Single edits to a minibinder against a plant leucine-rich repeat protein

A phenylalanine in a loop, just beyond a short strand, is the landmark of this site on the target, a leucine-rich repeat-containing N-terminal plant-type domain-containing protein from Brassicaceae. The binder is a 67-residue minibinder. All structures and binding outcomes here are computer predictions, not measurements.

Target sequence: MSSPQLSKLDFSYNDFSGHIFQGLGRCLRLSVLRAGFNNLSGEIPSDIYNLSKLEQLFLPANQLTGKIDNNITRLKKLTSLELYFNHLEGEIPMDIGKLSSLQLHINNLTGLRALAF

Starting binder: MLKRIRVYLFIELEDGEKLKVLVYNELRESSDGIKREVMTRALEEIVKKSGGREVVEARIIKVEEDN

A model of the two together, with the target as the first chain:
């Protein structure tokens, strides 16, 4: 597949299952990725962290597992990270504060509770 | 057995053109294979309809299975 010149991709509110399509990391112009309210499983694929222009990652209400990878901090333009209603575990990465404009919507994470103000 | 899968796409291009596209597929049912194939073909169609223009937004509106 050639490198698509795509800025925003939304496939939320469908019945997609299985792992998030790893080829999405090749869509280097992507600023918005929305795939919430599906049945996606597995961990957030590592090639998502190549999307350096990404401003919004919207993945709530899936069956995602694992931890938020510290490589999330590579997404320097990220302003919205929504991961609620999944099965994510562990702590929020220590360096997430480097994403100074980030609005974070995550539940059921030990790290999120540890950030109680 | 073959499944008839309809994928409804919305595509907005850099010149303001907005397309509603129906992608019709006949795919063999497998555990997780058909959904990956649906995404792959949707992305291919988005590239095809773009005609080399930048795609500002693409949405997969819904995916329907015919009997």
């Amino acid at each position: 597949m050639s490198s698509p010149q795509l800025s925003k991709l939304d496939f939320s509110y469908n019945d997609f299952s299985g792992h998030i399509f790893q080829g999405l990391g090749r869509c280097l112009r992507l600023s918005v990725l929305r795939a919430g309210f599906n049945n996606l499983s597995g961990e957030i694929p590592s090639d998502i962290y190549n999307l350096s222009k990404l401003e919004q990652l919207f993945l709530p209400a899936n069956q995602l597992t694992g931890k938020i990878d510290n490589n999330i901090t590579r997404l320097k333009k990220l302003t919205s990270l929504e991961l609620y209603f999944n099965h994510l575990e562990g702590e929020i990465p220590m360096d997430i504060g480097k994403l100074s404009s980030l609005q974070l919507h995550i539940n059921n994470l030990t790290g999120l509770r540890a950030l109680a103000f | 057995m073959l499944k008839r899968i309809r994928v409804y796409l919305f595509i907005e291009l850099e010149d303001g053109e907005k397309l509603k596209v129906l992608v019709y597929n006949e795919l063999r049912e497998s555990s997780d294979g058909i959904k990956r194939e649906v995404m792959t073909r949707a992305l291919e169609e988005i590239v095809k309809k773009s005609g080399g223009r930048e795609v500002v937004e693409a949405r997969i509106i819904k995916v329907e299975e015919d009997n």

In the starting complex, the binder's third strand, from Val55 to Ile60, forms backbone hydrogen bonds with target Gln5, Ser7, Lys8 and Asp10. Its first helix lies against target Met1, Pro4, Phe11, Phe21 and the landmark Phe16. Each variant makes one edit to the current lead, the best design so far, which at first is the starting binder.

The Ile60His variant gives a large loss of predicted affinity. Binder Ile60 rests against target Phe11 and Phe16 while its backbone bonds to Asp10 and Asn14. With histidine, the binder cannot be placed reliably, probably because a polar ring is a poor match for this oily surface.

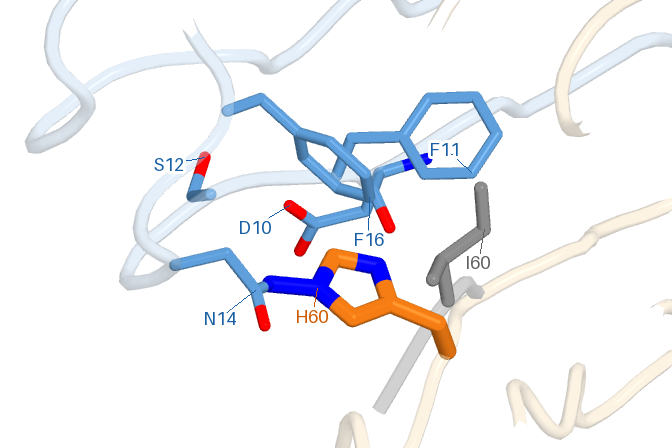
Ile60His, with the old side chain gray, the new one orange, and target Asp10, Phe11, Ser12, Asn14 and Phe16 blue. Only one of the repeated predictions is pictured each time, with dashes for its possible hydrogen bonds; the text counts only contacts that most of the models share.

For predicted binding, Val56Ile is inconsequential. Either residue at this position in the third strand pairs with target Lys8 through the backbone, so the extra carbon appears to have nothing to add. Valine stays.

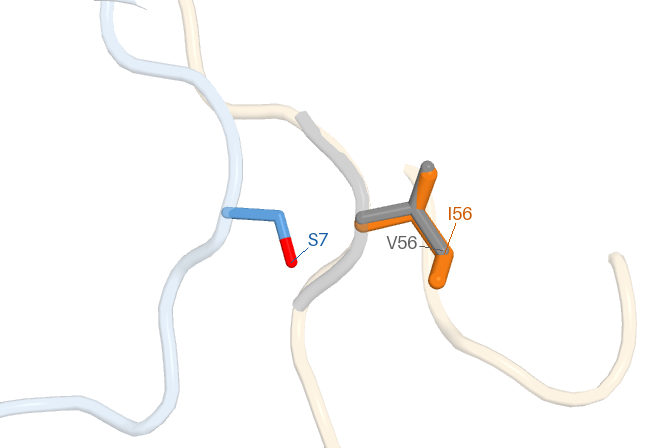
Val56Ile beside target Ser7.

Val56Lys leaves an about equally good binder in the prediction, and is not kept. The backbone bond to target Lys8 survives the change to a long, charged side chain, suggesting that this position contributes mainly through its backbone.

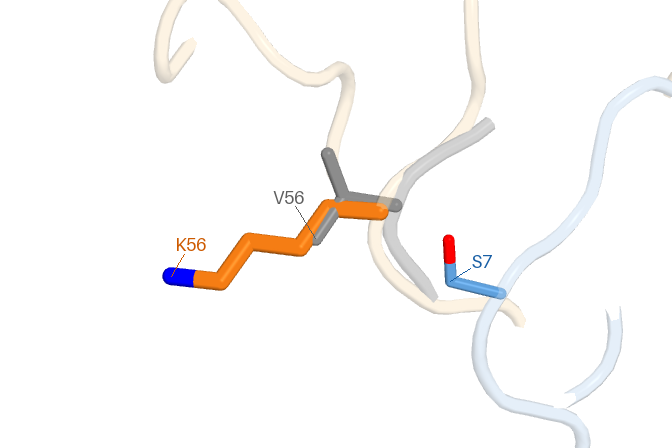
Val56Lys beside target Ser7.

With Glu54Arg, computed affinity declines from that of the current lead. Glu54, in a binder loop, touches target Gln5 and forms a salt bridge with Arg29. Arginine touches both but brings positive charges together, so the likely cost is an attraction turned into a repulsion.

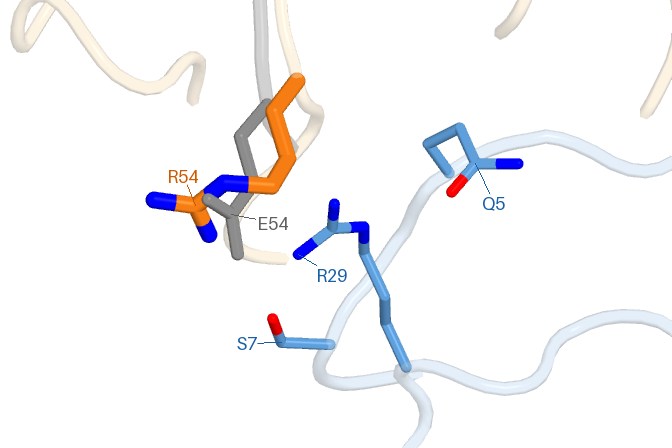
Glu54Arg with target Gln5, Ser7 and Arg29.

When Leu43Val enters the binder, predicted affinity falls sharply. Leu43 reaches from the first helix to target Met1 and Phe21, whereas the variant has no dependable binding arrangement. Valine is shorter and less suited to helices, and either property could be responsible.

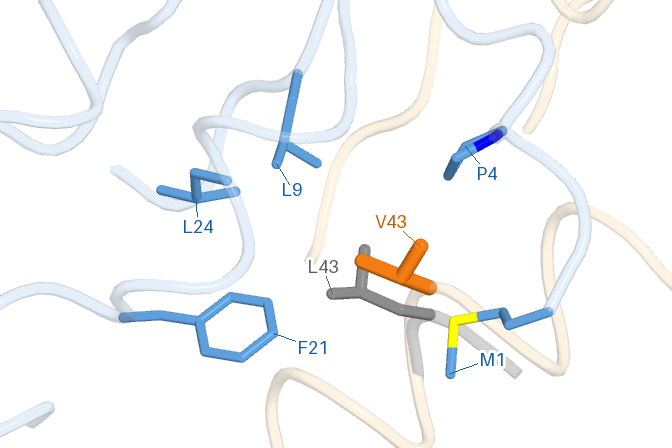
Leu43Val among target Met1, Pro4, Leu9, Phe21 and Leu24.

The Gly52Val variant is expected to bind far less avidly than the current lead. Gly52 lies in a binder loop and has no lasting contact with the target, so contacts do not explain why the complex becomes uncertain. The loop may need a backbone shape that glycine adopts easily and valine resists.

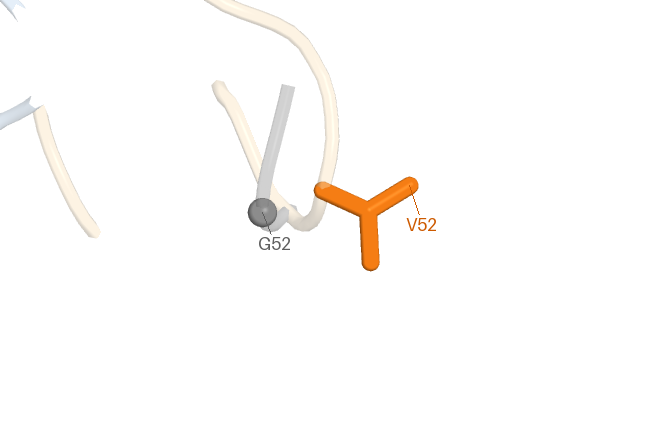
Gly52Val, with no target residue near enough to draw.

Ala58Asn brings a large loss of predicted affinity. Ala58 sits within the binder's paired strand, its backbone bonded to target Lys8 and Asp10, and with asparagine no trustworthy complex emerges. A larger, polar side chain may not fit where the chains approach so closely.

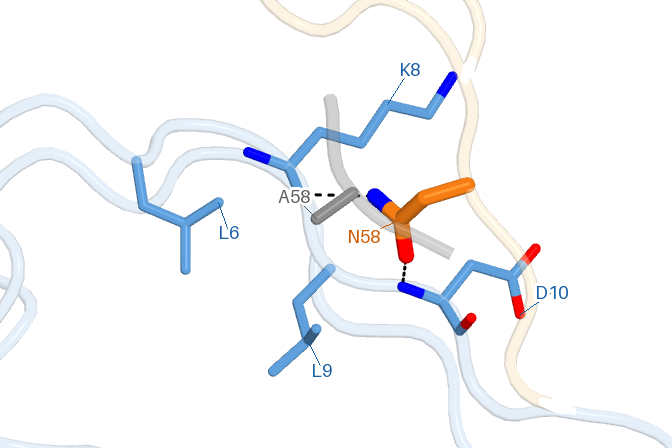
Ala58Asn with target Leu6, Lys8, Leu9 and Asp10.

For modelled binding, Met39Gln is very harmful. From the first helix, Met39 nestles among target Phe11, Phe16 and Phe21. Glutamine is similar in length, yet leaves the binder's placement unresolved, which suggests that these rings need a nonpolar partner and accommodate an amide poorly.

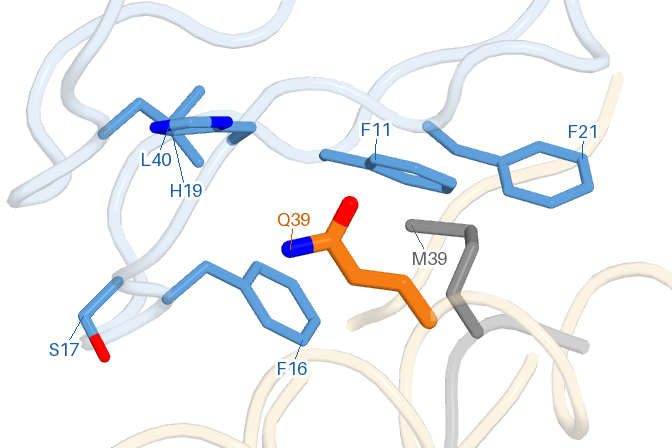
Met39Gln with target residues including Phe11, Phe16, Phe21 and Leu40.

Glu57Asp leaves a binder predicted to be weaker. Both acidic side chains lie against target Lys8 from the third strand, so the contacts offer no clear explanation. Aspartate's shorter reach or lower preference for strands may contribute.

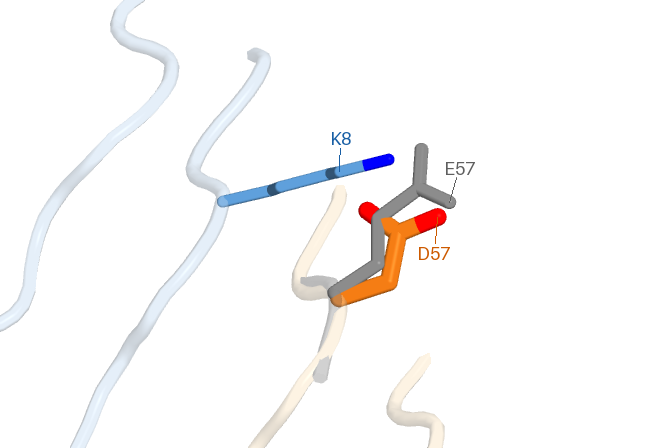
Glu57Asp beside target Lys8.

With Val55Phe, computed affinity declines steeply, and the starting binder remains the current lead. Binder Val55 touches target Leu6 and pairs with the backbone of Gln5 and Ser7. The variant has no well-defined position on the target, perhaps because the bulky ring pries this end of the strand away.

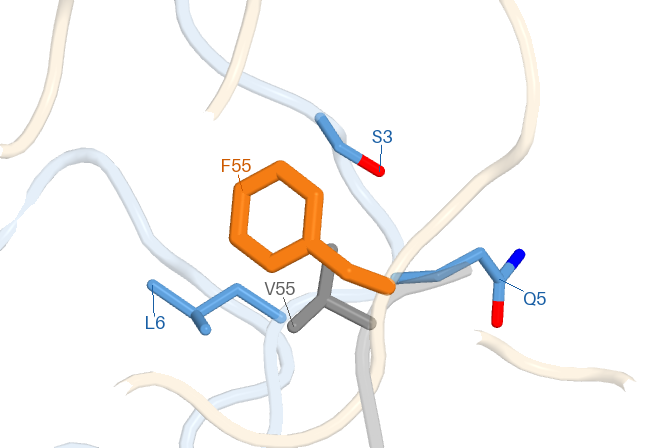
Val55Phe with target Ser3, Gln5 and Leu6.

When Val63Glu is introduced, predicted affinity rises, and the variant becomes the current lead. Val63, in the third strand, touches target Phe16, but glutamate makes no persistent contact. Elsewhere, binder Ile34 now meets Phe16 and pairs with the backbone of target Asp15 and Ser17, while binder Lys35 leaves Phe16 and binder Arg59 leaves target Asp10. The benefit therefore seems indirect, possibly arising from a reseated helix.

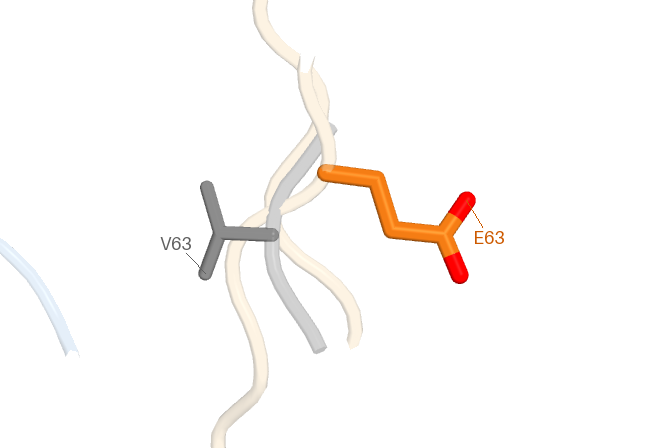
Val63Glu, with the old binder laid onto the new pose and no target residue near enough to draw.

The Leu43Met variant is expected to bind about as well as the current lead, so leucine stays. This helix position trades contact with target Phe21 for contact with Pro4. Taken with the earlier valine variant, this suggests that a long, helix-friendly, nonpolar side chain matters more than its exact shape.

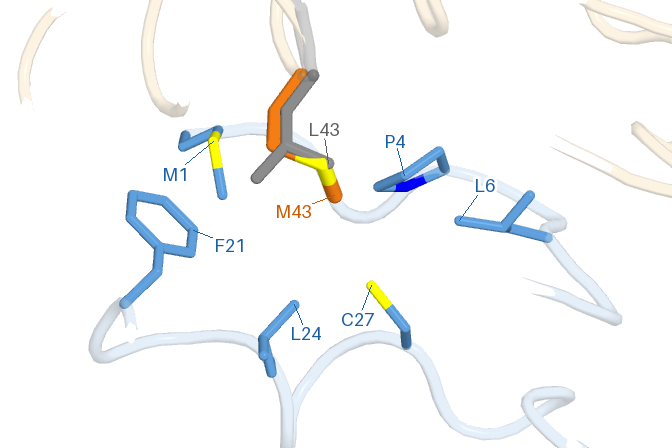
Leu43Met among target Met1, Pro4, Leu6, Phe21, Leu24 and Cys27.

Arg36Lys gives roughly unchanged predicted affinity and is set aside. Arg36, in the first helix, only grazes target Phe21. Lysine settles against that ring, and binder Lys62 comes into contact with target Asn14, but these additions bring no evident advantage.

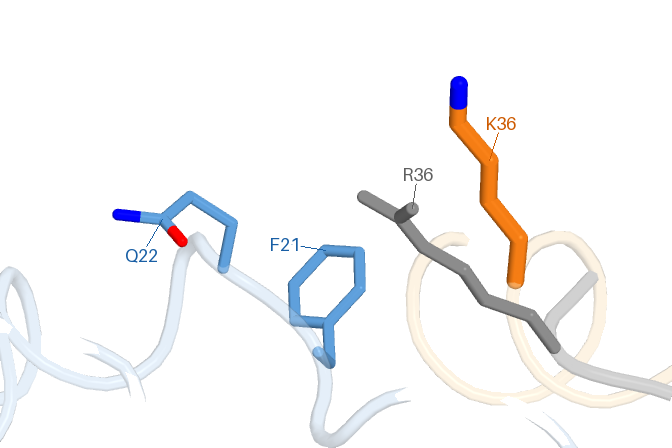
Arg36Lys beside target Phe21 and Gln22.

For predicted binding, Arg36Asn is beneficial, and it joins Val63Glu in the current lead. Asparagine rests on target Phe21, but so does lysine, so that contact alone is unlikely to be the reason. The neighbouring binder Lys35 now touches target Phe16 and Gly18 and hydrogen bonds to the backbone of His19. Meanwhile binder Ile34 loses its bonds to target Asp15 and Ser17, and binder Val38 leaves Phe16. The gain may come from this rearrangement as a whole.

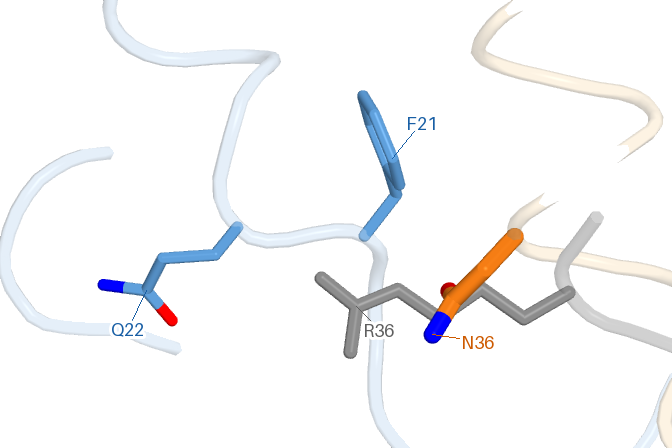
Arg36Asn beside target Phe21 and Gln22.

Lys35Tyr leaves a binder predicted to be stronger, and is carried forward. Lysine at this helix position touches target Phe16, Gly18 and Leu40 and bonds to the backbone of His19. Tyrosine lies against Phe11, Phe16, Phe21 and Leu40 and bonds to the backbone of Phe21. An aromatic ring plausibly suits this hydrophobic cluster well enough to outweigh a lost hydrogen bond between binder Glu54 and target Ser7.

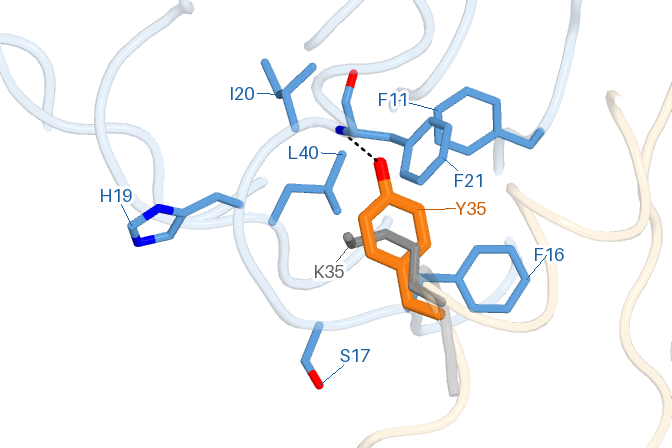
Lys35Tyr with target residues including Phe11, Phe16, His19, Phe21 and Leu40.

With Tyr35Phe, computed affinity shows no real departure from the current lead, which retains tyrosine. Phenylalanine gives up the hydrogen bond to target Phe21, keeps the hydrophobic contacts and adds Ile20. Binder Val38 also returns to target Phe16, while binder Glu57 approaches the like-charged target Asp10. The ring seems to matter more than the hydroxyl, although these changes could offset one another.

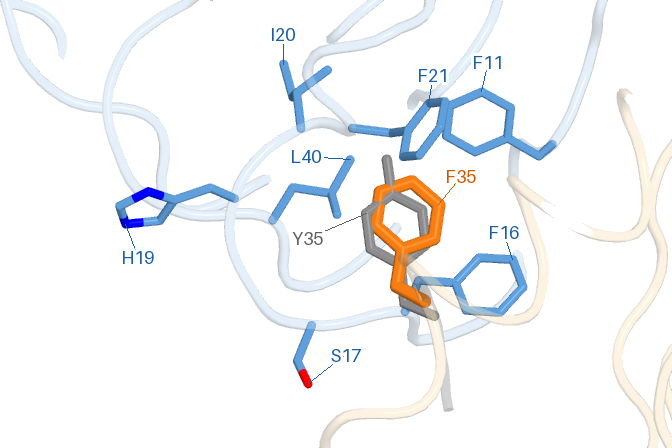
Tyr35Phe with target residues including Phe11, Phe16, Ile20, Phe21 and Leu40.

When Glu54Asp is placed in the binder loop, predicted affinity holds, and glutamate stays. Aspartate no longer lies snugly against target Gln5 and Arg29 but preserves the salt bridge to Arg29. Together with the arginine variant, this points to negative charge as the useful feature here.

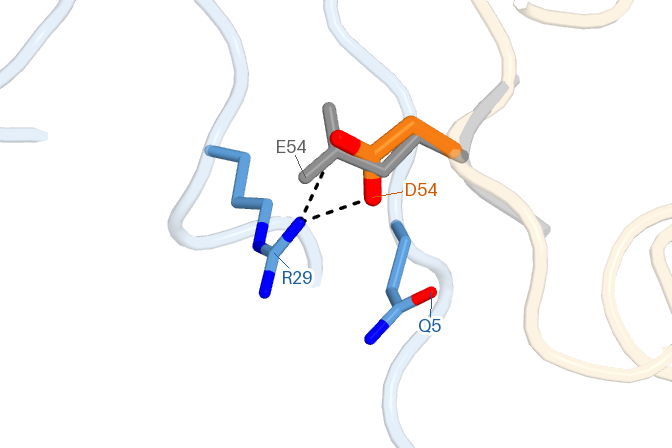
Glu54Asp with target Gln5 and Arg29.

The best design overall carries Val63Glu, Arg36Asn and Lys35Tyr. It is predicted to bind far better than the starting binder, and its interface is modelled with confidence.

Final binder: MLKRIRVYLFIELEDGEKLKVLVYNELRESSDGIYNEVMTRALEEIVKKSGGREVVEARIIKEEEDN

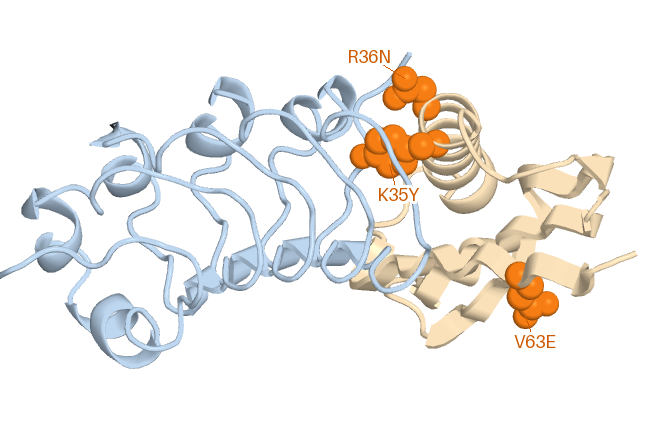
The final complex, with the target pale blue, the binder pale orange, and the side chains from Lys35Tyr, Arg36Asn and Val63Glu as orange spheres.

The predictions favor a binder that covers the target's Phe11, Phe16 and Phe21 with hydrophobic side chains. On the binder's helix, that means an aromatic residue at 35, either tyrosine or phenylalanine, methionine at 39, and leucine or methionine at 43, with Ile60 completing the cover from the strand. Asn36 and Glu63 are also favored, apparently for their influence on neighbouring or more distant contacts, so they may not transfer to another scaffold.

The predictions also favor backbone pairing with the target from Gln5 to Asp10, with compact Val55 and Ala58 on the binder, glutamate over aspartate at 57, and an acidic residue at 54 facing target Arg29. Binder position 56 accepts valine, isoleucine or lysine. The changes to avoid are polar replacements at 39 and 60, larger side chains at 55 and 58, a positive charge at 54, and valine in place of Leu43 or the loop's Gly52.